Designing a minibinder for a Nitrosopumilus response regulator

The target is a response regulator receiver modulated diguanylate cyclase from Nitrosopumilus, possibly just one domain of it: MKILVIDDTEDILDLISVHLTAAGHEVITANNGHKGIEMIKTGTFDVVLLDIAMPEFSGLNVIDALEKEGLINTTKVLIITASEMSSTKLTNLMQRGVKAWMRKPINFDILLDRLKNI

The starting binder has 72 residues: SREFRRELRRLATILLPKFREFERRRDARARREIERLIERIEEFVARHPDEDSELIFYLRQLPDYIYRRINQ

Backbone model:
Amino acid sequence: MKILVIDDTEDILDLISVHLTAAGHEVITANNGHKGIEMIKTGTFDVVLLDIAMPEFSGLNVIDALEKEGLINTTKVLIITASEMSSTKLTNLMQRGVKAWMRKPINFDILLDRLKNI
Amino acid sequence: SREFRRELRRLATILLPKFREFERRRDARARREIERLIERIEEFVARHPDEDSELIFYLRQLPDYIYRRINQ
């Protein structure tokens, strides 16, 4: 698969990239939401892994922008969230077109299985 | 700790380029270099048994995934 990973922490991007590359995927990274949106608009990805808790421009802002641009239903977005996000908020995001979600920290066996079924 | 994060950053900045080099070359030298790097990761994790960060959690998972890939 071709996977875009959006997270503001470079060390996390590097470690996620090695895991997914070791599983045979092509990985592209963006270290902020604005860059991630630009890549989605100008490129083609099988899946987007989107961290919610980013400063200044959050994963929720990315979802809002994709929805406004009409891209949310043609982009397979899997969100990665801390445990504080309520089930009501998660249900709303799924109804808006997000394909899946996972809690941090990532268990890569679970993530790789989720990616097979997305 | 500060020392933990500093050493982690050094490992993280080396890891991805070395793994990508192995994927390109697939020769015995590139294999030995990535195997040595995995051993450094395992030793680093073993020296920090009390660390409870997202980063150490991802490092603990890494050797198994890399070993499986290089043994294909």

The site spans a helical stretch of the target from Glu10 to Ala23, the loop from Lys104 to Asn107, and the helical residues Phe108, Asp109 and Leu112. The binder meets it with helices 1 and 3. All structures and binding effects here are predicted, and none is measured. Each round makes replacements in the best binder so far, called the reference.

1. What happens with R69L? The design scores below the reference. On the binder's helix 3, Arg69 rests against the target's Ala22, and leucine does the same. New contacts appear along helix 1, so the contacts do not explain the drop. Arginine's long, charged side chain may simply suit this edge of the site better.

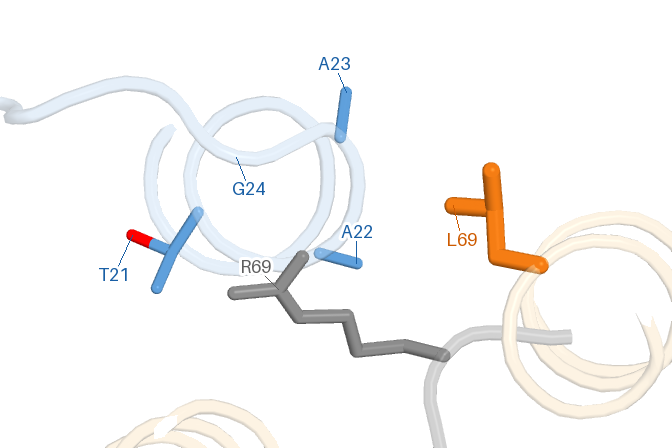
R69L beside the target's Thr21, Ala22 and Ala23, with the old side chain gray, the new one orange and the target's residues blue. In every panel, a dashed line is a polar contact in that particular model; some don't hold up in repeat predictions, and the text doesn't count them.

2. How does F19I/E54I/Y58R fare? It scores far below the reference, and no reliable pose emerges. In the reference, the binder's Phe19 touches the target's Thr21 and Ala22, and its Glu54 forms a salt bridge with the target's Lys104. The binder's Tyr58 lies against the target's Leu15, Pro105, Ile106 and Phe108. Putting a charge among those nonpolar residues is plausibly costly, but any of the replacements could be responsible.

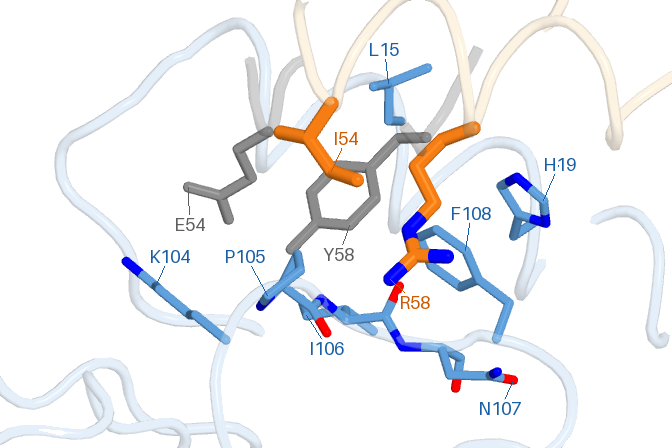
Y58R and E54I near the target's Leu15, His19 and Lys104 through Phe108.

3. What comes of E3R/L62F/Y65F? This design scores above the reference and takes its place. Binder position 3 has no lasting target contact either way. Phe62, like the leucine before it, meets the target's Val18 and His19, perhaps covering them more fully. Phe65 keeps the tyrosine's packing against the target's His19, Phe108 and Leu112 but gives up hydrogen bonding to Asp109. That bonding appears dispensable, though the gain cannot be assigned to one replacement.

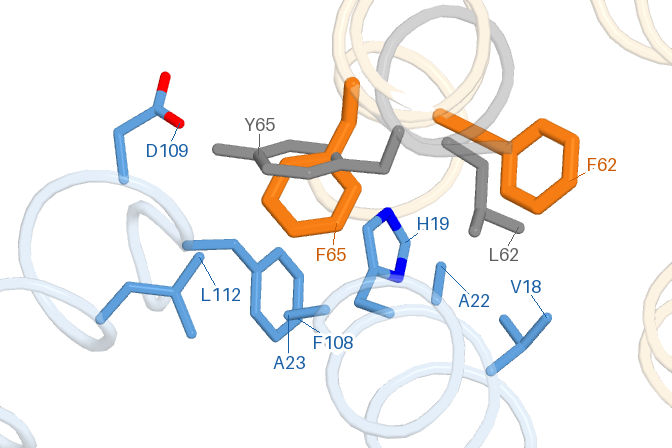
Y65F and L62F with the target's Val18, His19, Phe108, Asp109 and Leu112.

4. Where does R9K/L55V/Q61H land? It comes in below the reference. On helix 1, Lys9 keeps arginine's salt bridge to the target's Asp14 but not the one to Asp11. On helix 3, the shorter Val55 still touches the target's Ile12 and Leu15 but no longer reaches Asp11. His61 loses glutamine's hydrogen bonds to the target backbone at Ile106 and Phe108. Each replacement gives something up, and their costs cannot be separated.

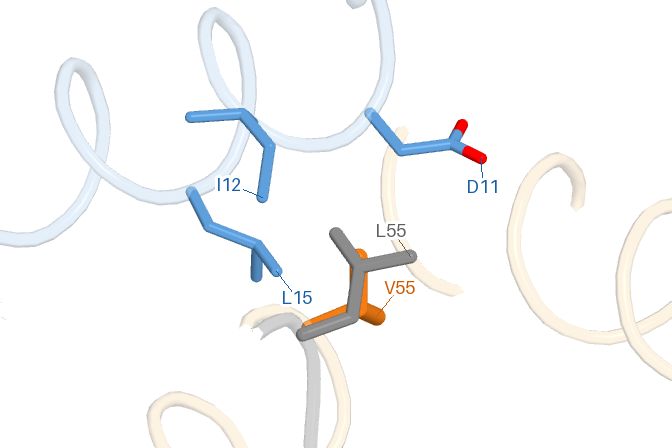
L55V facing the target's Asp11, Ile12 and Leu15.

5. What is the effect of F57S/Y58F/R69K? The result scores below the reference. The binder's Phe57 lies on the target's Pro105, which the small serine only grazes. Without a hydroxyl, Phe58 loses the hydrogen bond to the target's Ile106 backbone, and its Pro105 contact goes too. Lys69 hardly reaches the target's Ala22. A looser hold on the target's loop is a likely contributor.

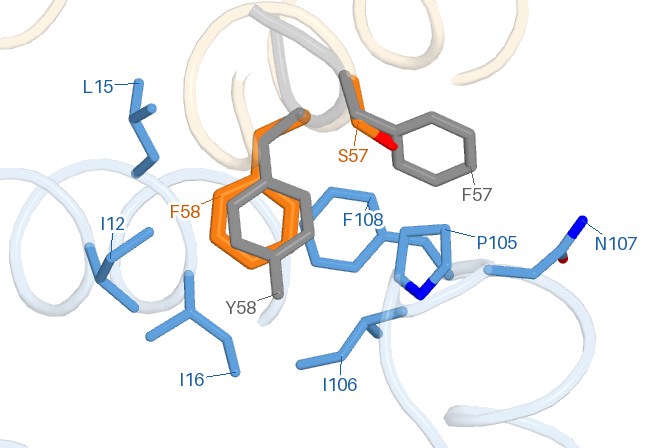
Y58F and F57S near the target's Ile12, Leu15, Pro105, Ile106 and Phe108.

6. How does Y58M/F62Q/R69Y compare? It falls below the reference. The binder's Met58 keeps much of the tyrosine's nonpolar packing but neither touches the target's Pro105 nor bonds to the Ile106 backbone. Gln62 trades the ring's contact with the target's Val18 and His19 for packing and a backbone hydrogen bond at Leu15. Tyr69 still meets the target's Ala22. The binder's Arg5 and Arg9 also lose salt bridges, so the cost may be spread across both helices.

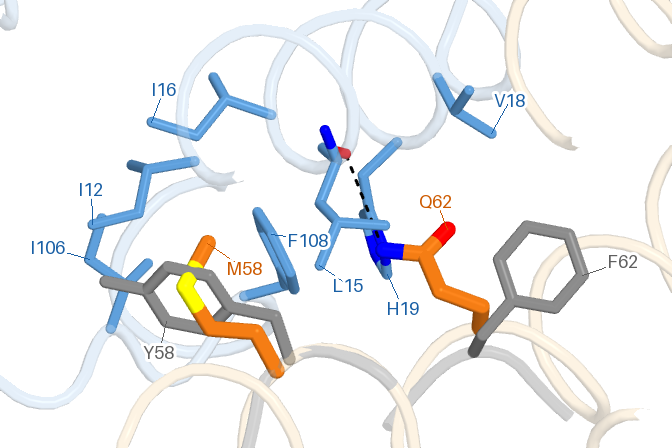
Y58M and F62Q with the target's Leu15, Val18, His19, Ile106 and Phe108.

7. What follows from L16Y/Q61R/R69I? The design scores far below the reference and has no dependable pose. In the reference, the binder's Leu16 sits against the target's Val18 and Thr21, where tyrosine may be too bulky. Arginine may also be a poor stand-in for Gln61, whose amide bonds to the target's backbone, and isoleucine removes the charge at binder position 69. These explanations remain conjecture.

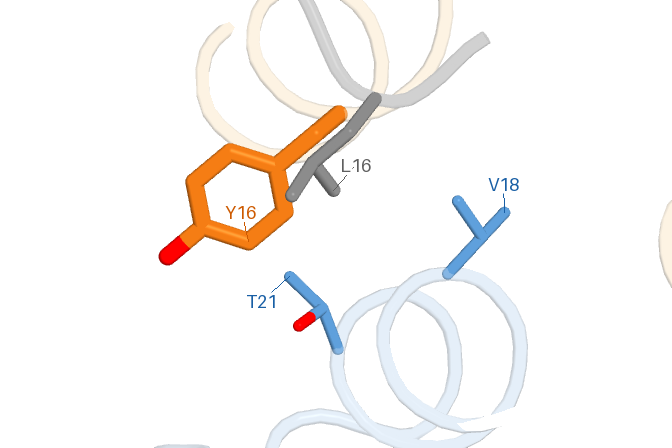
L16Y beside the target's Val18 and Thr21.

8. What does R5H do? It scores above the reference and is carried forward. On the binder's helix 1, arginine's salt bridge to the target's Asp11 becomes a histidine hydrogen bond. Elsewhere, the binder's Leu16 gains contact with the target's Ala22 and the backbones of Tyr58 and Phe62 bond to the target's His19, while Arg9 and Phe65 lose some contacts. The shorter side chain may let the helices settle more favorably.

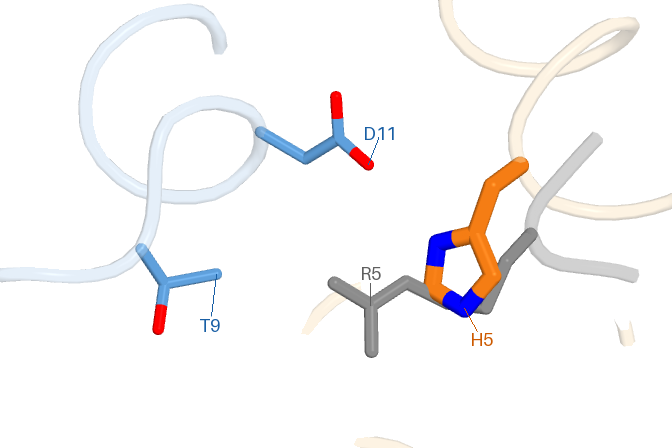
R5H next to the target's Thr9 and Asp11.

9. How does F57L turn out? It scores far below the reference. Leucine still touches the target's Pro105, but the binder's His5 loses its bond to the target's Asp11, and its Leu16 leaves the target's Ala22. Other contacts are gained, so the size of the drop is not fully explained. Aromatic faces stack well on proline rings, and neither leucine nor the earlier serine offers one.

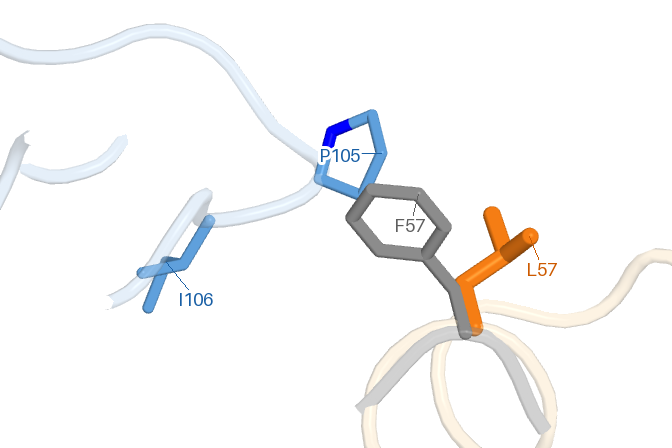
F57L against the target's Pro105 and Ile106.

10. What results from T13R/E21A/P63A? The design scores above the reference and becomes the new one. The binder's Thr13 has no stable target contact, whereas Arg13 forms a salt bridge with the target's Asp14, and Arg9 regains its own bridge there. Binder positions 21 and 63 make no lasting contact before or after, though alanine in place of proline could steady helix 3. Charge pairing and helix stability may both contribute.

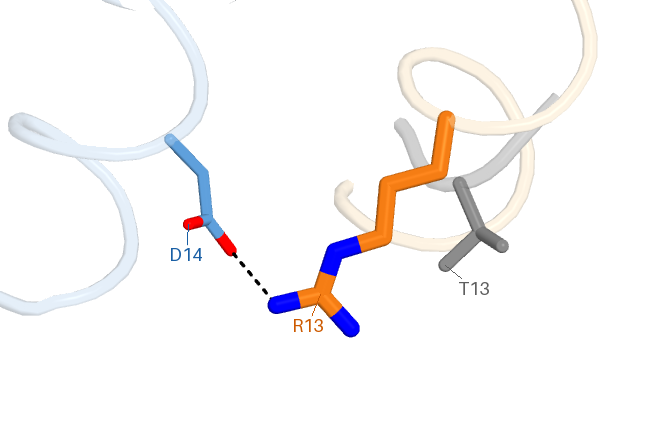
T13R beside the target's Asp14.

11. What about R13K? It scores about level with the reference, which keeps Arg13. The binder's lysine preserves the salt bridge to the target's Asp14 and also packs against that residue. This suggests that either long, positively charged side chain serves here.

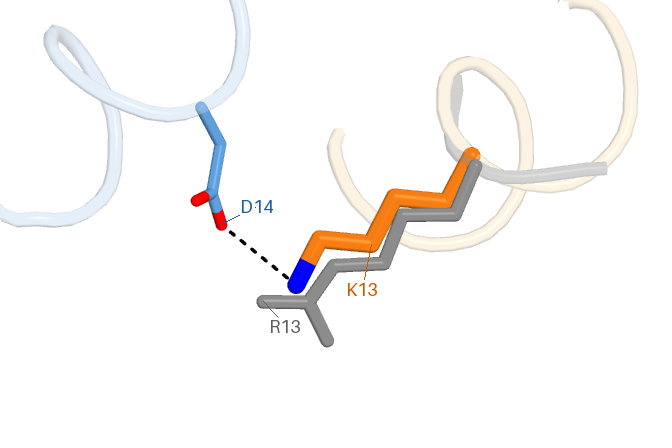
R13K near the target's Asp14.

12. Where does L16I/Y58F/L59N end up? It scores far below the reference, with no trustworthy pose. Isoleucine reshapes the binder side chain that covers the target's Val18, Thr21 and Ala22. Phe58 lacks the hydroxyl that bonds to the target's Ile106 backbone, and Asn59 puts a polar amide where leucine meets the target's Leu15. Any of these could upset the fit.

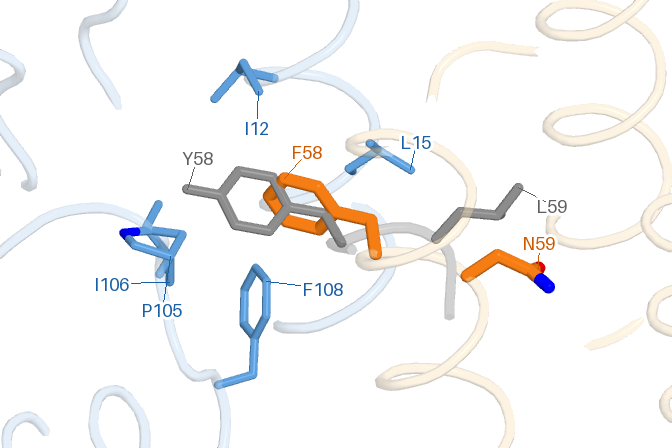
Y58F and L59N with the target's Ile12, Leu15, Pro105, Ile106 and Phe108.

13. What happens with A12F/F62T/R68N? The score lands far below the reference. Binder position 12 only brushes the target, even as phenylalanine. The small Thr62 touches the target's Leu15 and hydrogen bonds to His19, but gives up the ring's packing on Val18 and His19. Asn68, short and neutral, loses the salt bridge to the target's Asp109. Lost nonpolar coverage and lost charge pairing probably both matter.

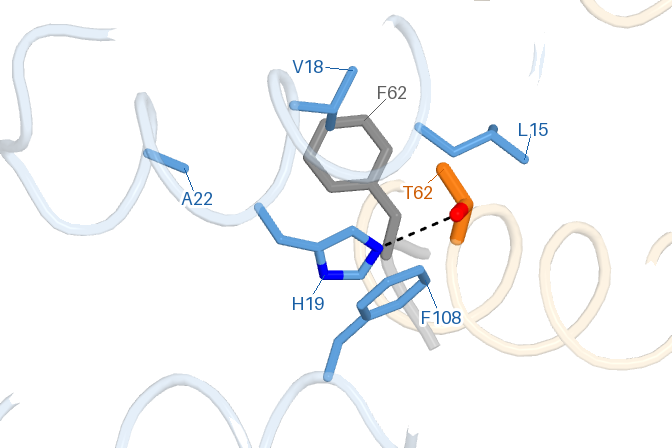
F62T among the target's Leu15, Val18, His19, Ala22 and Phe108.

14. How does Y58L/F62Y/F65Q perform? It scores far below the reference, and the binder shifts on the target. Leu58 loses the target's Pro105 and the hydrogen bond to Ile106. Tyr62 still covers the target's Val18 and His19 and adds Leu15. Gln65 swaps packing on the target's His19, Ala22 and Ala23 for a hydrogen bond to His19. Removing the rings at binder positions 58 and 65 may unseat helix 3, though the added hydroxyl at 62 could also play a part.

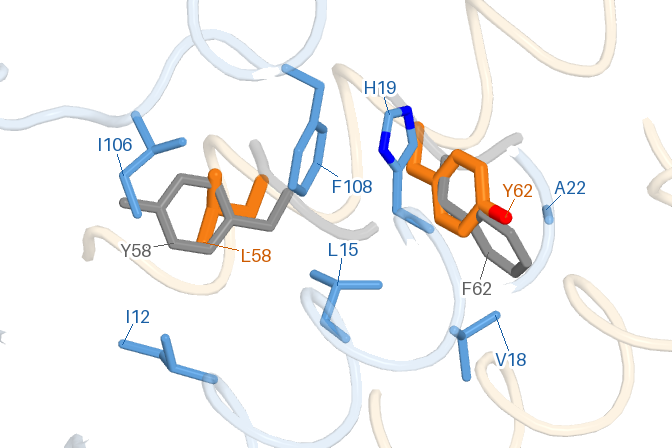
Y58L and F62Y near the target's Leu15, Val18, His19, Ile106 and Phe108.

15. What comes of L16K/F62M/R68W? This design falls far below the reference. The binder's Lys16 keeps contact with the target's Val18 and Thr21 and bonds to Ser17, but leaves Ala22. Met62 touches the target's Leu15 and Val18 while losing His19. Trp68 finds no steady partner in place of the salt bridge to the target's Asp109. The new contacts appear not to make up for the old.

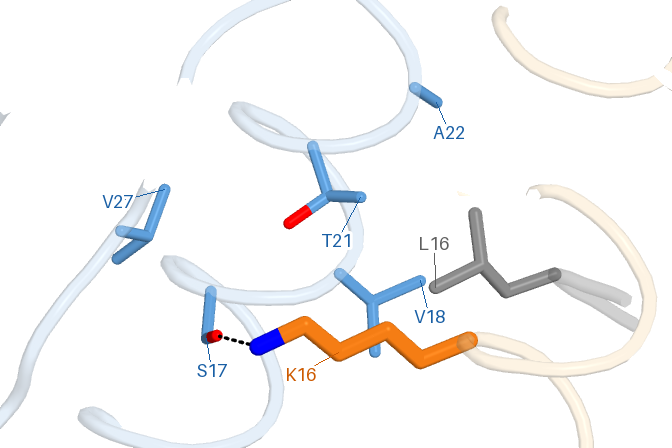
L16K with the target's Ser17, Val18, Thr21 and Ala22.

16. What does L16I do alone? It scores far below the reference. The binder's leucine covers the target's Val18, Thr21 and Ala22, whereas isoleucine sits farther back, on Asp14, Leu15 and Val18. The binder's His5 loses its bond to the target's Asp11, and its Arg9 loses the bridge to Asp14. The two side chains are equal in size, so shape probably matters here, in keeping with the outcomes of the designs carrying tyrosine or lysine.

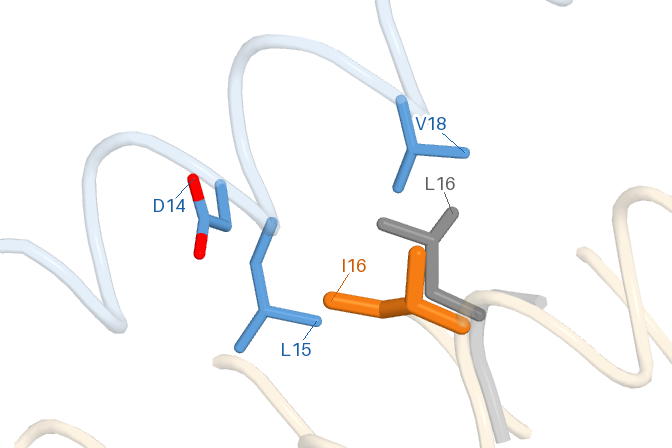
L16I near the target's Asp14, Leu15 and Val18, with the old binder laid onto the new pose.

The best design overall comes from round 10 and carries E3R/R5H/T13R/E21A/L62F/P63A/Y65F. It scores far above the starting binder, and its interface is predicted with confidence.

Its sequence is: SRRFHRELRRLARILLPKFRAFERRRDARARREIERLIERIEEFVARHPDEDSELIFYLRQFADFIYRRINQ

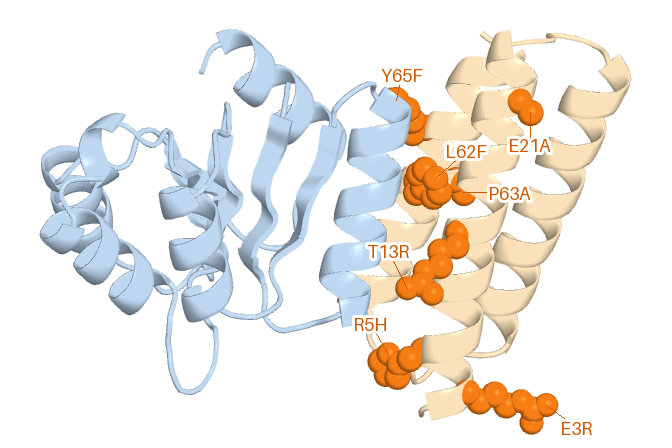
The whole final complex, with the target pale blue, the binder pale orange and the side chains that differ from the start as orange spheres.

For this target, the predictions favor a nonpolar, largely aromatic core. On the binder's helix 3, Phe57 lies on the target's Pro105, and Tyr58 reaches from the target's Ile12 and Leu15 to its loop, bonding to the Ile106 backbone. Phe62 and Phe65 cover the target's Val18, His19, Ala22 and Ala23, while Leu55 and Leu59 meet its Leu15. On helix 1, leucine is favored at position 16, against the target's Val18, Thr21 and Ala22.

Around that core, the predictions favor matched polar partners. The binder's His5, Arg9 and an arginine or lysine at 13 engage the target's Asp11 and Asp14. Its Glu54 pairs with the target's Lys104, its Arg68 pairs with Asp109, and its Gln61 bonds to the backbone at Ile106 and Phe108.

The clearest replacements to avoid are those that score lower on their own: leucine at binder position 57, isoleucine at 16 and, less severely, leucine at 69. The predictions also disfavor giving up Tyr58, Gln61, Phe62 or Arg68, although that evidence comes only from combined replacements.